The target is the DUF2383 domain-containing protein from Alienimonas.

Target sequence: MSYKTVRELFEHVGRWQKRVEEFCEDVADRSANDRTSAMMNYFAGHERELGRILNEYPKTERAGVLDTWIQHTSEDDVRTFFQKADLDPDQPLDEATATVVEFDDRLRDMYRTLSESSQVPPRVQAVFQNLLEAQEWQTLRNSWSASDSEQYSEGVA

Starting binder sequence: MSDEEFFKFFKTFDEIKESIRKAADDYIKKSGNSPQVKKIVKQLRELYRTVTRIFIKIMVKLIN

All structures and binding outcomes here are computed predictions, and none has been tested by experiment.

## Variant 1: D3W and R45I

The binder's Asp3, in helix 1, formed a salt bridge with target Arg35. Its Arg45, in helix 2, lay against target Glu133, Glu136 and Trp137 and paired with the charge of Glu136. Together, D3W and R45I were predicted to weaken binding greatly, leaving the starting design as the running best. Trp3 rested on the target's Asp34 and Arg35, and Ile45 on its Glu136 and Trp137. These nonpolar contacts were probably poor substitutes for the lost salt bridges.

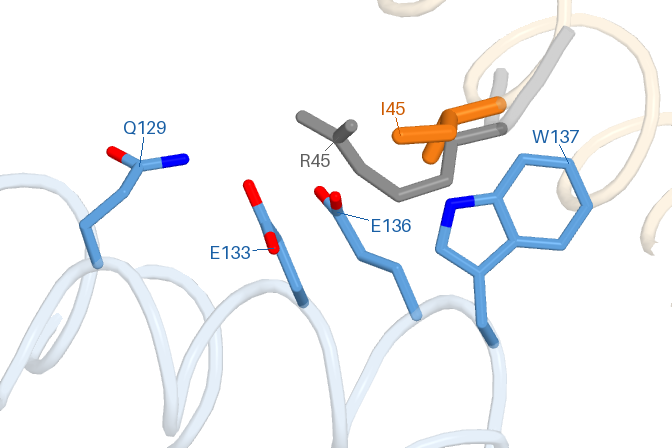
R45I beside target Glu133, Glu136 and Trp137, with the old side chain gray, the new one orange and target residues blue. The close-ups each come from a single predicted structure, whose polar contacts are dashed; the text follows the consensus of the predictions, so the two can differ.

## Variant 2: K11N and R53W

Binder Lys11, in helix 1, only grazed target Trp144, as binder Arg53, in helix 2, did target Val101 and Asp105. K11N with R53W was predicted to diminish binding and was set aside. Asn11 made no lasting contact, while Trp53 leaned on target Val101. Removing positive charge may have been unfavorable near an acidic surface.

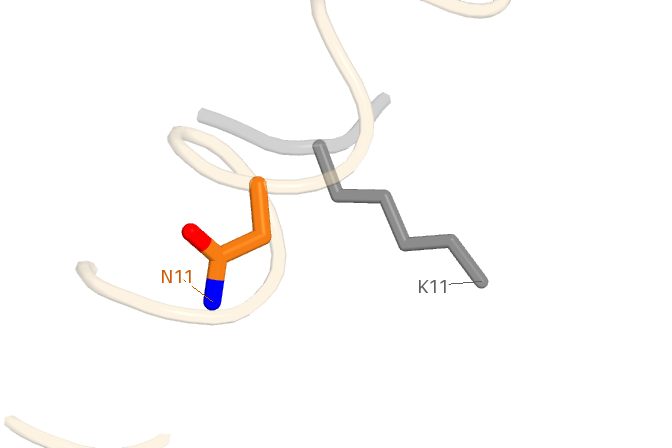
K11N, with the old binder laid onto the new pose and no target residue near enough to draw.

## Variant 3: Y48N and R53K

Tyr48, in binder helix 2, lay against target Glu136 and Trp137 and hydrogen-bonded to the latter's backbone. Y48N, combined with R53K at the lightly engaged binder Arg53, was predicted to leave binding about the same and was not kept. Asn48 still touched Trp137 and bonded to the backbone of both target residues, while Lys53 formed a salt bridge with target Asp105. These polar contacts may have offset the loss of the ring.

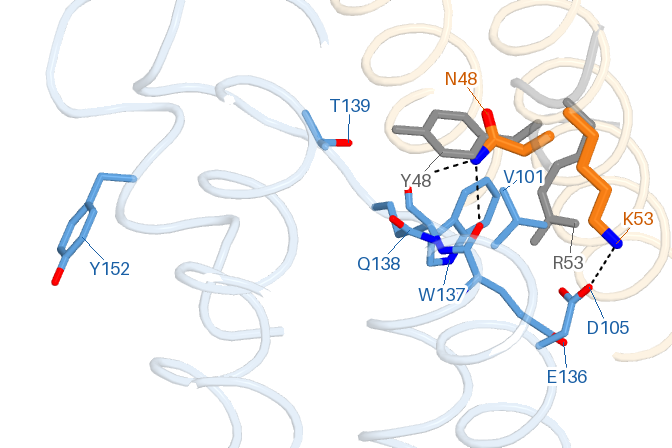
Y48N and R53K near target Val101, Asp105, Glu136 and Trp137.

## Variant 4: K38Q

The binder's Lys38, in helix 2, had no persistent contact with the target. Its replacement by glutamine was predicted to strengthen binding, and K38Q entered the running best. Gln38 did not engage the target either, so the contacts do not explain the gain.

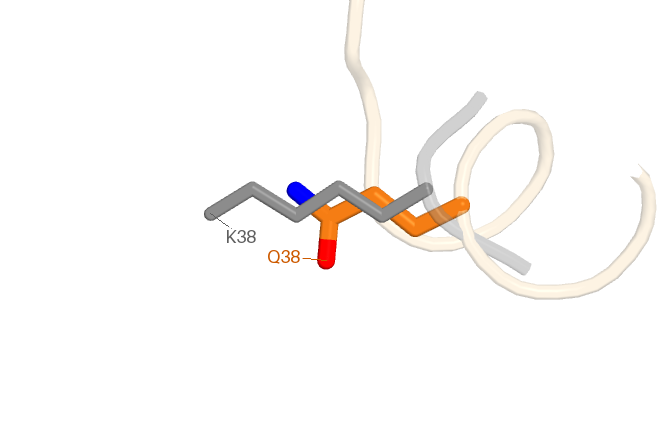
K38Q, with no target residue near enough to draw.

## Variant 5: R49K and R53K

In binder helix 2, Arg49 and Arg53 both now formed salt bridges with target Asp105, and Arg49 also touched target Glu136 and the like-charged Arg108. Changing both to lysine was predicted to weaken binding, so the arginines stayed. Lys49 retained only the Glu136 contact, and Lys53 had no stable partner. Although lysine preserves the charge, it may have lacked the reach and hydrogen-bonding geometry of arginine.

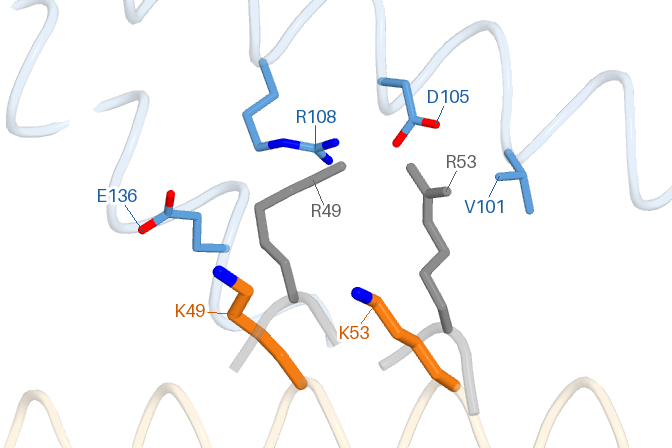
R49K and R53K with target Val101, Asp105, Arg108 and Glu136.

## Variant 6: F6W and I63A

Binder Phe6, early in helix 1, rested on target Arg35. Binder Ile63, at the end of helix 2, touched target Arg35, Thr36, Met39 and Leu93. F6W with I63A was predicted to boost binding, and both were carried forward. The binder shifted, with Trp6 covering target Arg35, Ala38 and Met39, while Ala63 kept the Arg35 contact and made a backbone hydrogen bond to target Asn33. Enlarging one side chain while shrinking another on the same patch may have improved the fit, although their contributions cannot be separated.

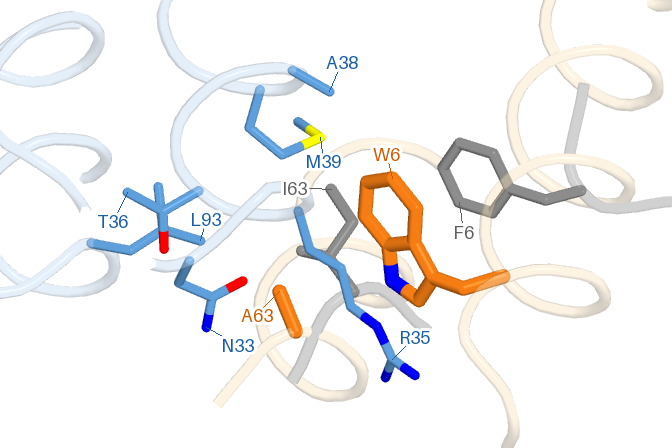
I63A and F6W around target Asn33, Arg35, Ala38, Met39 and Leu93.

## Variant 7: W6F and R21S

W6F removed the binder's new tryptophan from target Arg35, Ala38 and Met39. R21S replaced a helix 1 arginine that lay against target Trp137 and bonded to its backbone. The pair was predicted to diminish binding and was dropped. In a shifted pose, Phe6 missed Ala38, and Ser21 still touched Trp137 but bonded to target Arg141 instead. The smaller ring, the lost backbone bond or both could have been responsible.

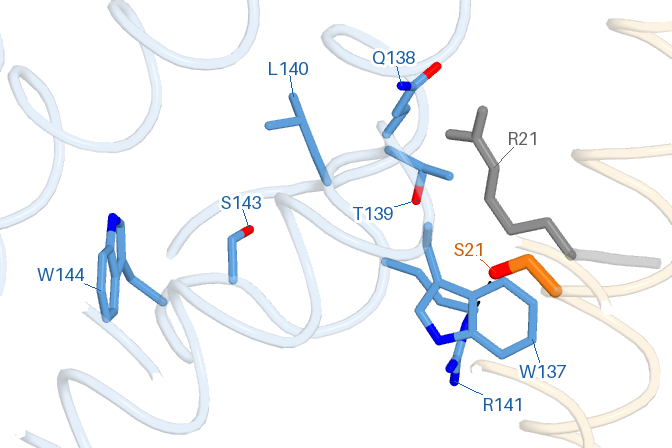
R21S near target Trp137, Thr139 and Arg141.

## Variant 8: A24S and A63I

Ala24, in binder helix 1, sat against target Trp137, while binder Ala63 contacted target Asn33 and Arg35. Introducing Ser24 and restoring Ile63 was predicted to weaken binding, and both alanines were retained. Ser24 still met Trp137. The binder moved, and Ile63 regained target Met39 and Leu93 but lacked the bond to Asn33. Either its bulk or serine's polarity beside an aromatic ring may have been unfavorable.

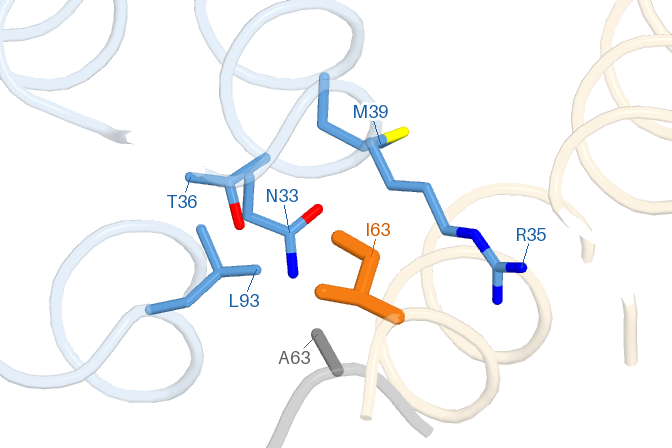
A63I among target Asn33, Arg35, Met39 and Leu93.

## Variant 9: F7L and A24S

Phe7, in binder helix 1, lay across target Asp34, Arg35 and Ala38. F7L was paired with A24S, again at the alanine facing target Trp137. This variant was predicted to diminish binding and was not adopted. Leu7 only brushed Ala38, while Ser24 stayed on Trp137. Lost aromatic packing is a plausible cause, but A24S, shared with the previous variant, may also have contributed.

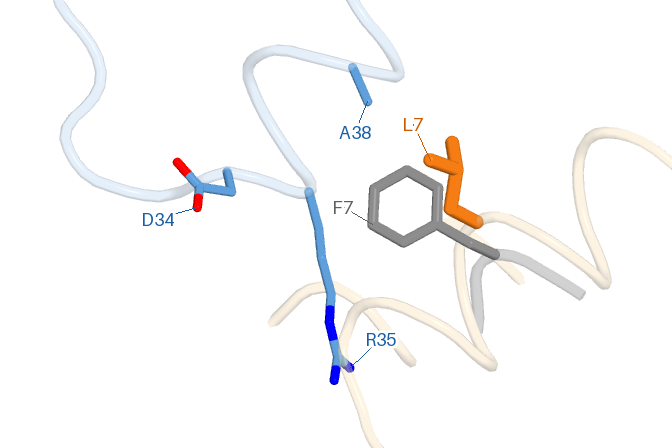
F7L beside target Asp34, Arg35 and Ala38.

## Variant 10: R45L and F55P

In binder helix 2, Arg45 engaged target Glu133, Glu136 and Trp137, and Phe55 rested on target Tyr42. R45L with F55P was predicted to weaken binding severely, and the running best stood. The variant could not be placed reliably on the target, so its contacts are unknown. Leucine cannot form a salt bridge, and proline tends to break a helix because it lacks a backbone amide hydrogen. Either could have mattered.

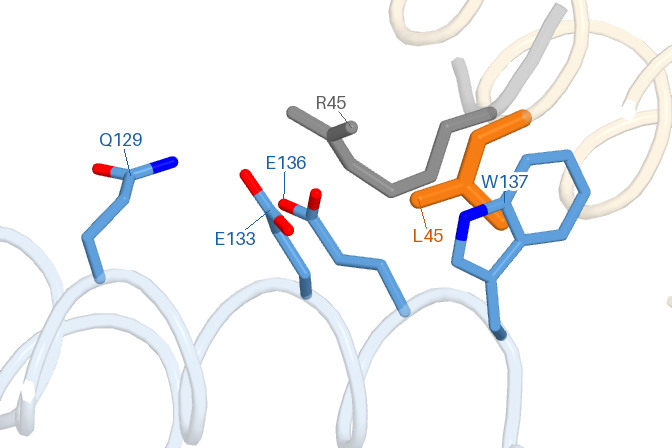
R45L, with the variant laid onto the earlier design's pose near target Glu133, Glu136 and Trp137.

## Variant 11: S2Q and V60A

Ser2, in the binder's opening loop, made a backbone hydrogen bond to target Arg35. Val60, in its second helix, touched target Leu93, Asp94 and Thr97. S2Q with V60A left predicted binding essentially unchanged and was not kept. The pose altered, with Gln2 scarcely reaching Arg35 and Ala60 settling on target Met39 and Leu93. This repacking may have compensated for the lost contacts.

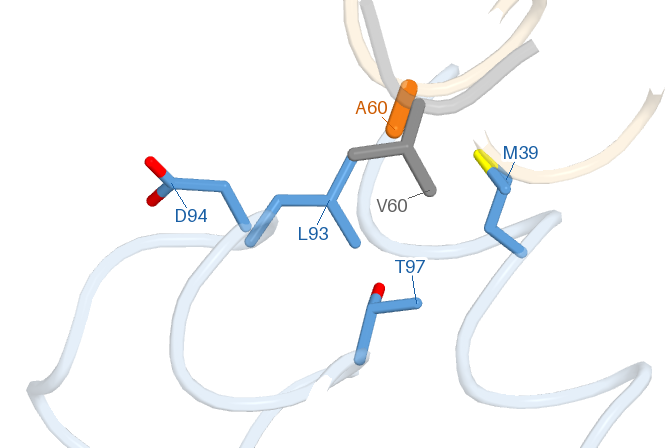
V60A with target Met39, Leu93, Asp94 and Thr97.

## Variant 12: S2W

Binder Ser2, with its backbone bond to target Arg35, was next replaced alone. S2W was predicted to diminish binding, so serine remained. Trp2 kept the bond but added no packing, and the binder shifted. The large ring may have disturbed the fit, though the contacts give no clear explanation.

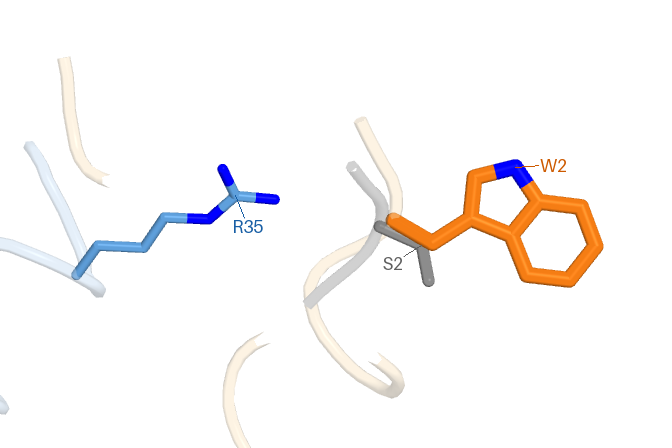
S2W beside target Arg35, with the old binder laid onto the new pose.

## Variant 13: R49I and F55M

The binder's Arg49 touched target Glu136 and sat close to the positive charge of target Arg108, while its Phe55 lay on target Tyr42. R49I and F55M together were predicted to strengthen binding and joined the running best. Ile49 kept the Glu136 contact and Met55 the Tyr42 contact. Binder Arg53 gained a salt bridge with target Asp104, and binder Arg21 reached target Thr139. Relief of repulsion from Arg108 is a reasonable inference, but the flexible methionine may also have helped.

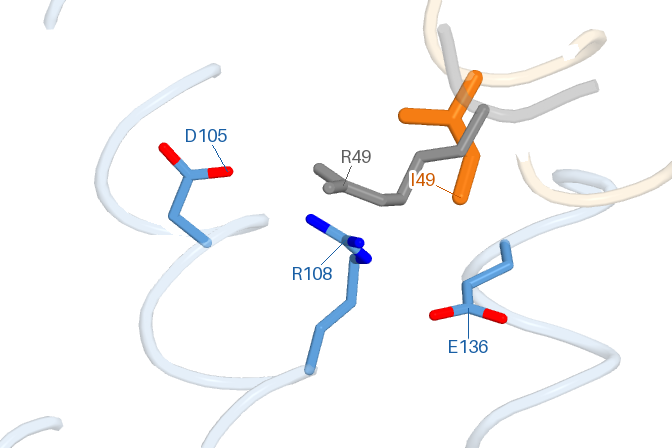
R49I near target Asp105, Arg108 and Glu136.

## Variant 14: V41A and Y48L

In binder helix 2, Val41 skimmed target Trp137, whereas Tyr48 lay against it and bonded to its backbone. V41A with Y48L was predicted to weaken binding and was discarded. Ala41 had no lasting contact, Leu48 touched Trp137 without the hydrogen bond, and binder Arg53 lost its bridge to target Asp104. Because the tolerated Asn48 of variant 3 had preserved backbone bonding, leucine's lack of a polar group is a likely cause.

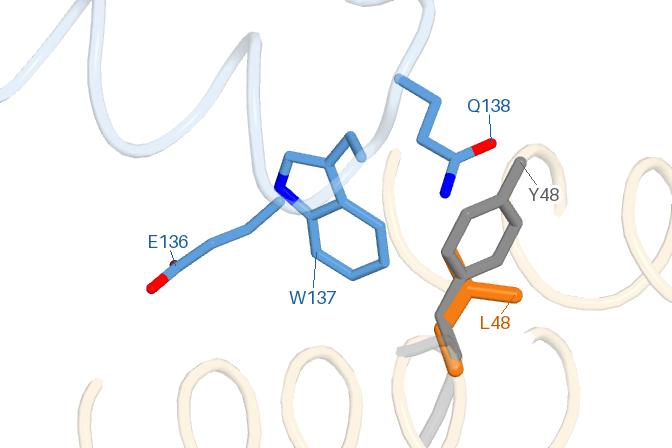
Y48L beside target Glu136, Trp137 and Gln138.

## Variant 15: I28V

Ile28, in binder helix 1, made no regular contact with the target. Shortening it to valine had no appreciable effect on predicted binding, and isoleucine stayed. Val28 only grazed target Arg141, consistent with a peripheral position. Binder Arg53 and Met59 lost their respective contacts with target Asp104 and Met39 at no evident cost.

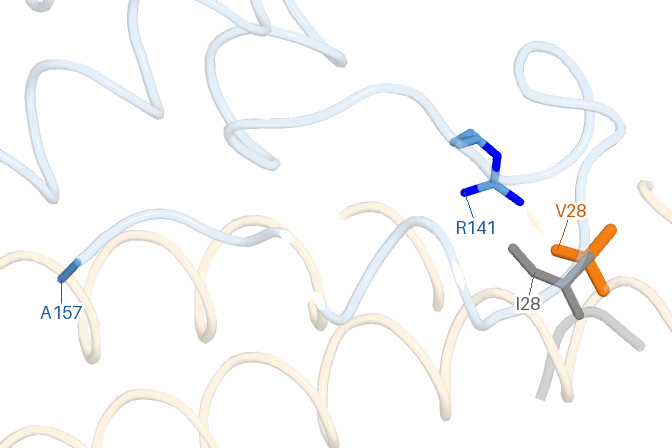
I28V with target Arg141 and Ala157.

## Variant 16: V37S and V60T

Val37, in binder helix 2, had no stable target partner, while binder Val60 met target Leu93, Asp94 and Thr97. With V37S and V60T, binding was predicted to stay about level, and neither was adopted. Ser37 remained unengaged, Thr60 kept Leu93 and Asp94, and binder Lys17 and Tyr48 gained hydrogen bonds to target Gln138. Threonine probably fitted because its branched shape resembles valine's.

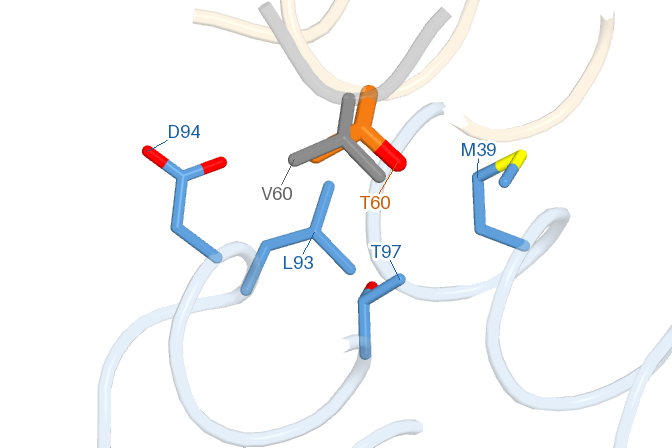
V60T among target Met39, Leu93, Asp94 and Thr97.

## Variant 17: V60D

V60D changed the same binder valine, facing target Leu93, Asp94 and Thr97, to aspartate. This replacement was predicted to diminish binding and was rejected. Asp60 hydrogen-bonded to Thr97, but placed a negative charge against the nonpolar Leu93 and acidic Asp94. Since alanine and threonine had been tolerated in paired replacements, charge was the likely difficulty.

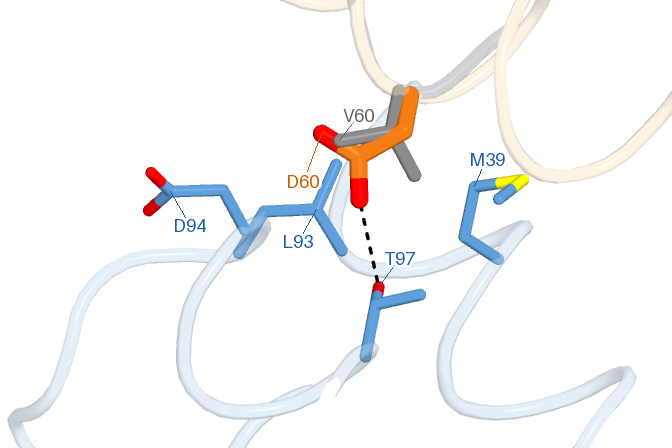
V60D facing target Met39, Leu93, Asp94 and Thr97.

## Variant 18: I28Y

The binder's unengaged Ile28 was replaced with tyrosine. Predicted binding was much the same, and the running best did not change. Tyr28 reached target Ser143, while the contacts lost with I28V were lost again. Tolerance of both a smaller and a larger residue suggests that this position contributed little.

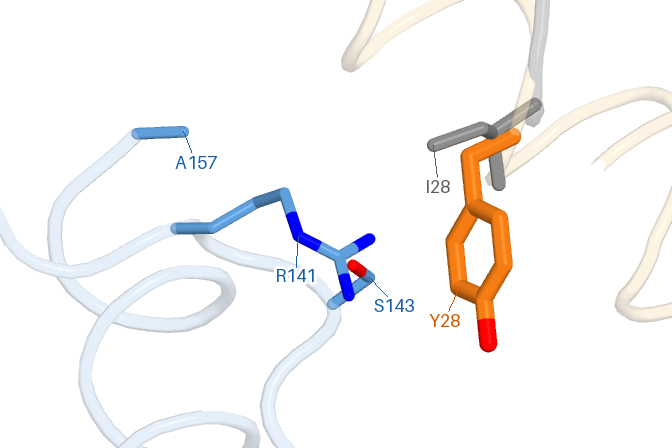
I28Y near target Arg141, Ser143 and Ala157.

## Variant 19: V37A and Y48L

V37A altered a binder valine with no regular target contact, and Y48L again removed the tyrosine bonded to the backbone of target Trp137. The combination was predicted to weaken binding and was not retained. Ala37 stayed unengaged, the binder shifted, and Leu48 moved onto target Leu140, while binder Met55 left target Tyr42. This again points to the hydrogen bond at position 48, although Y48L was never tested alone.

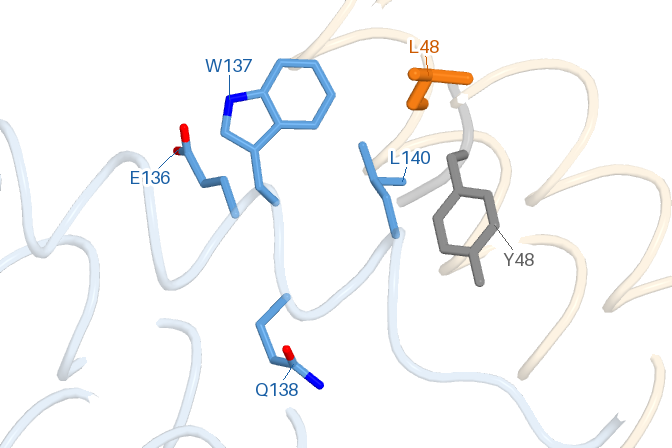
Y48L with target Glu136, Trp137, Gln138 and Leu140.

## The final design

The best design overall was variant 13, carrying F6W, K38Q, R49I, F55M and I63A. Together these replacements were predicted to strengthen binding greatly over the start, and the interface was modelled with confidence.

Final binder sequence: MSDEEWFKFFKTFDEIKESIRKAADDYIKKSGNSPQVQKIVKQLRELYITVTRIMIKIMVKLAN

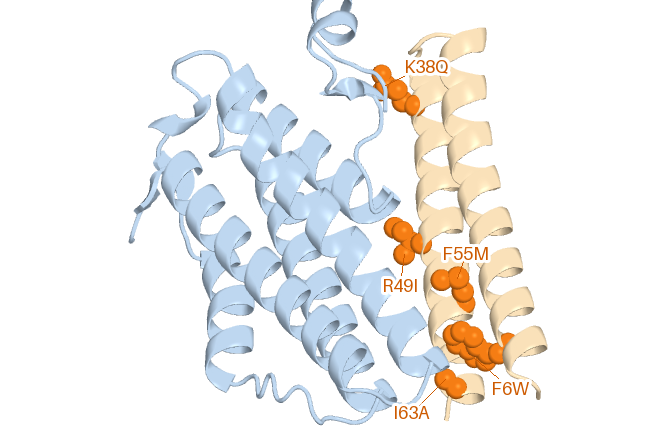
The whole final complex, with the target pale blue, the binder pale orange and side chains that differ from the start as orange spheres.

Around the target's Arg35, Ala38, Met39 and Tyr42, the predictions favor broad nonpolar packing, supplied by the binder's aromatic Trp6, Phe7 and Phe10 and by Met55, Ile56 and Met59. Tryptophan at binder position 6 is favored in combination with alanine at 63, and Asp3 complements the charge of target Arg35. Beside target Leu93 and Asp94, binder position 60 suits a small, uncharged side chain.

At the other end of the site, the favored design surrounds target Trp137 with binder Arg21, Ala24, Arg45 and Tyr48, and position 48 appears to need a side chain that can hydrogen-bond to the target backbone. Positive charge fits where it meets acids: binder Arg45 with target Glu133 and Glu136, and binder Arg53 with target Asp104 and Asp105. Near target Arg108, an uncharged binder Ile49 is favored, at least alongside Met55. The predictions also prefer glutamine to lysine at binder position 38, for no evident reason.

On the binder, they argue directly against aspartate at 60 and tryptophan at 2. Less certainly, because the replacements came in pairs, they argue against nonpolar residues at 45, leucine at 7 or 48, serine at 21 or 24, and proline within helix 2.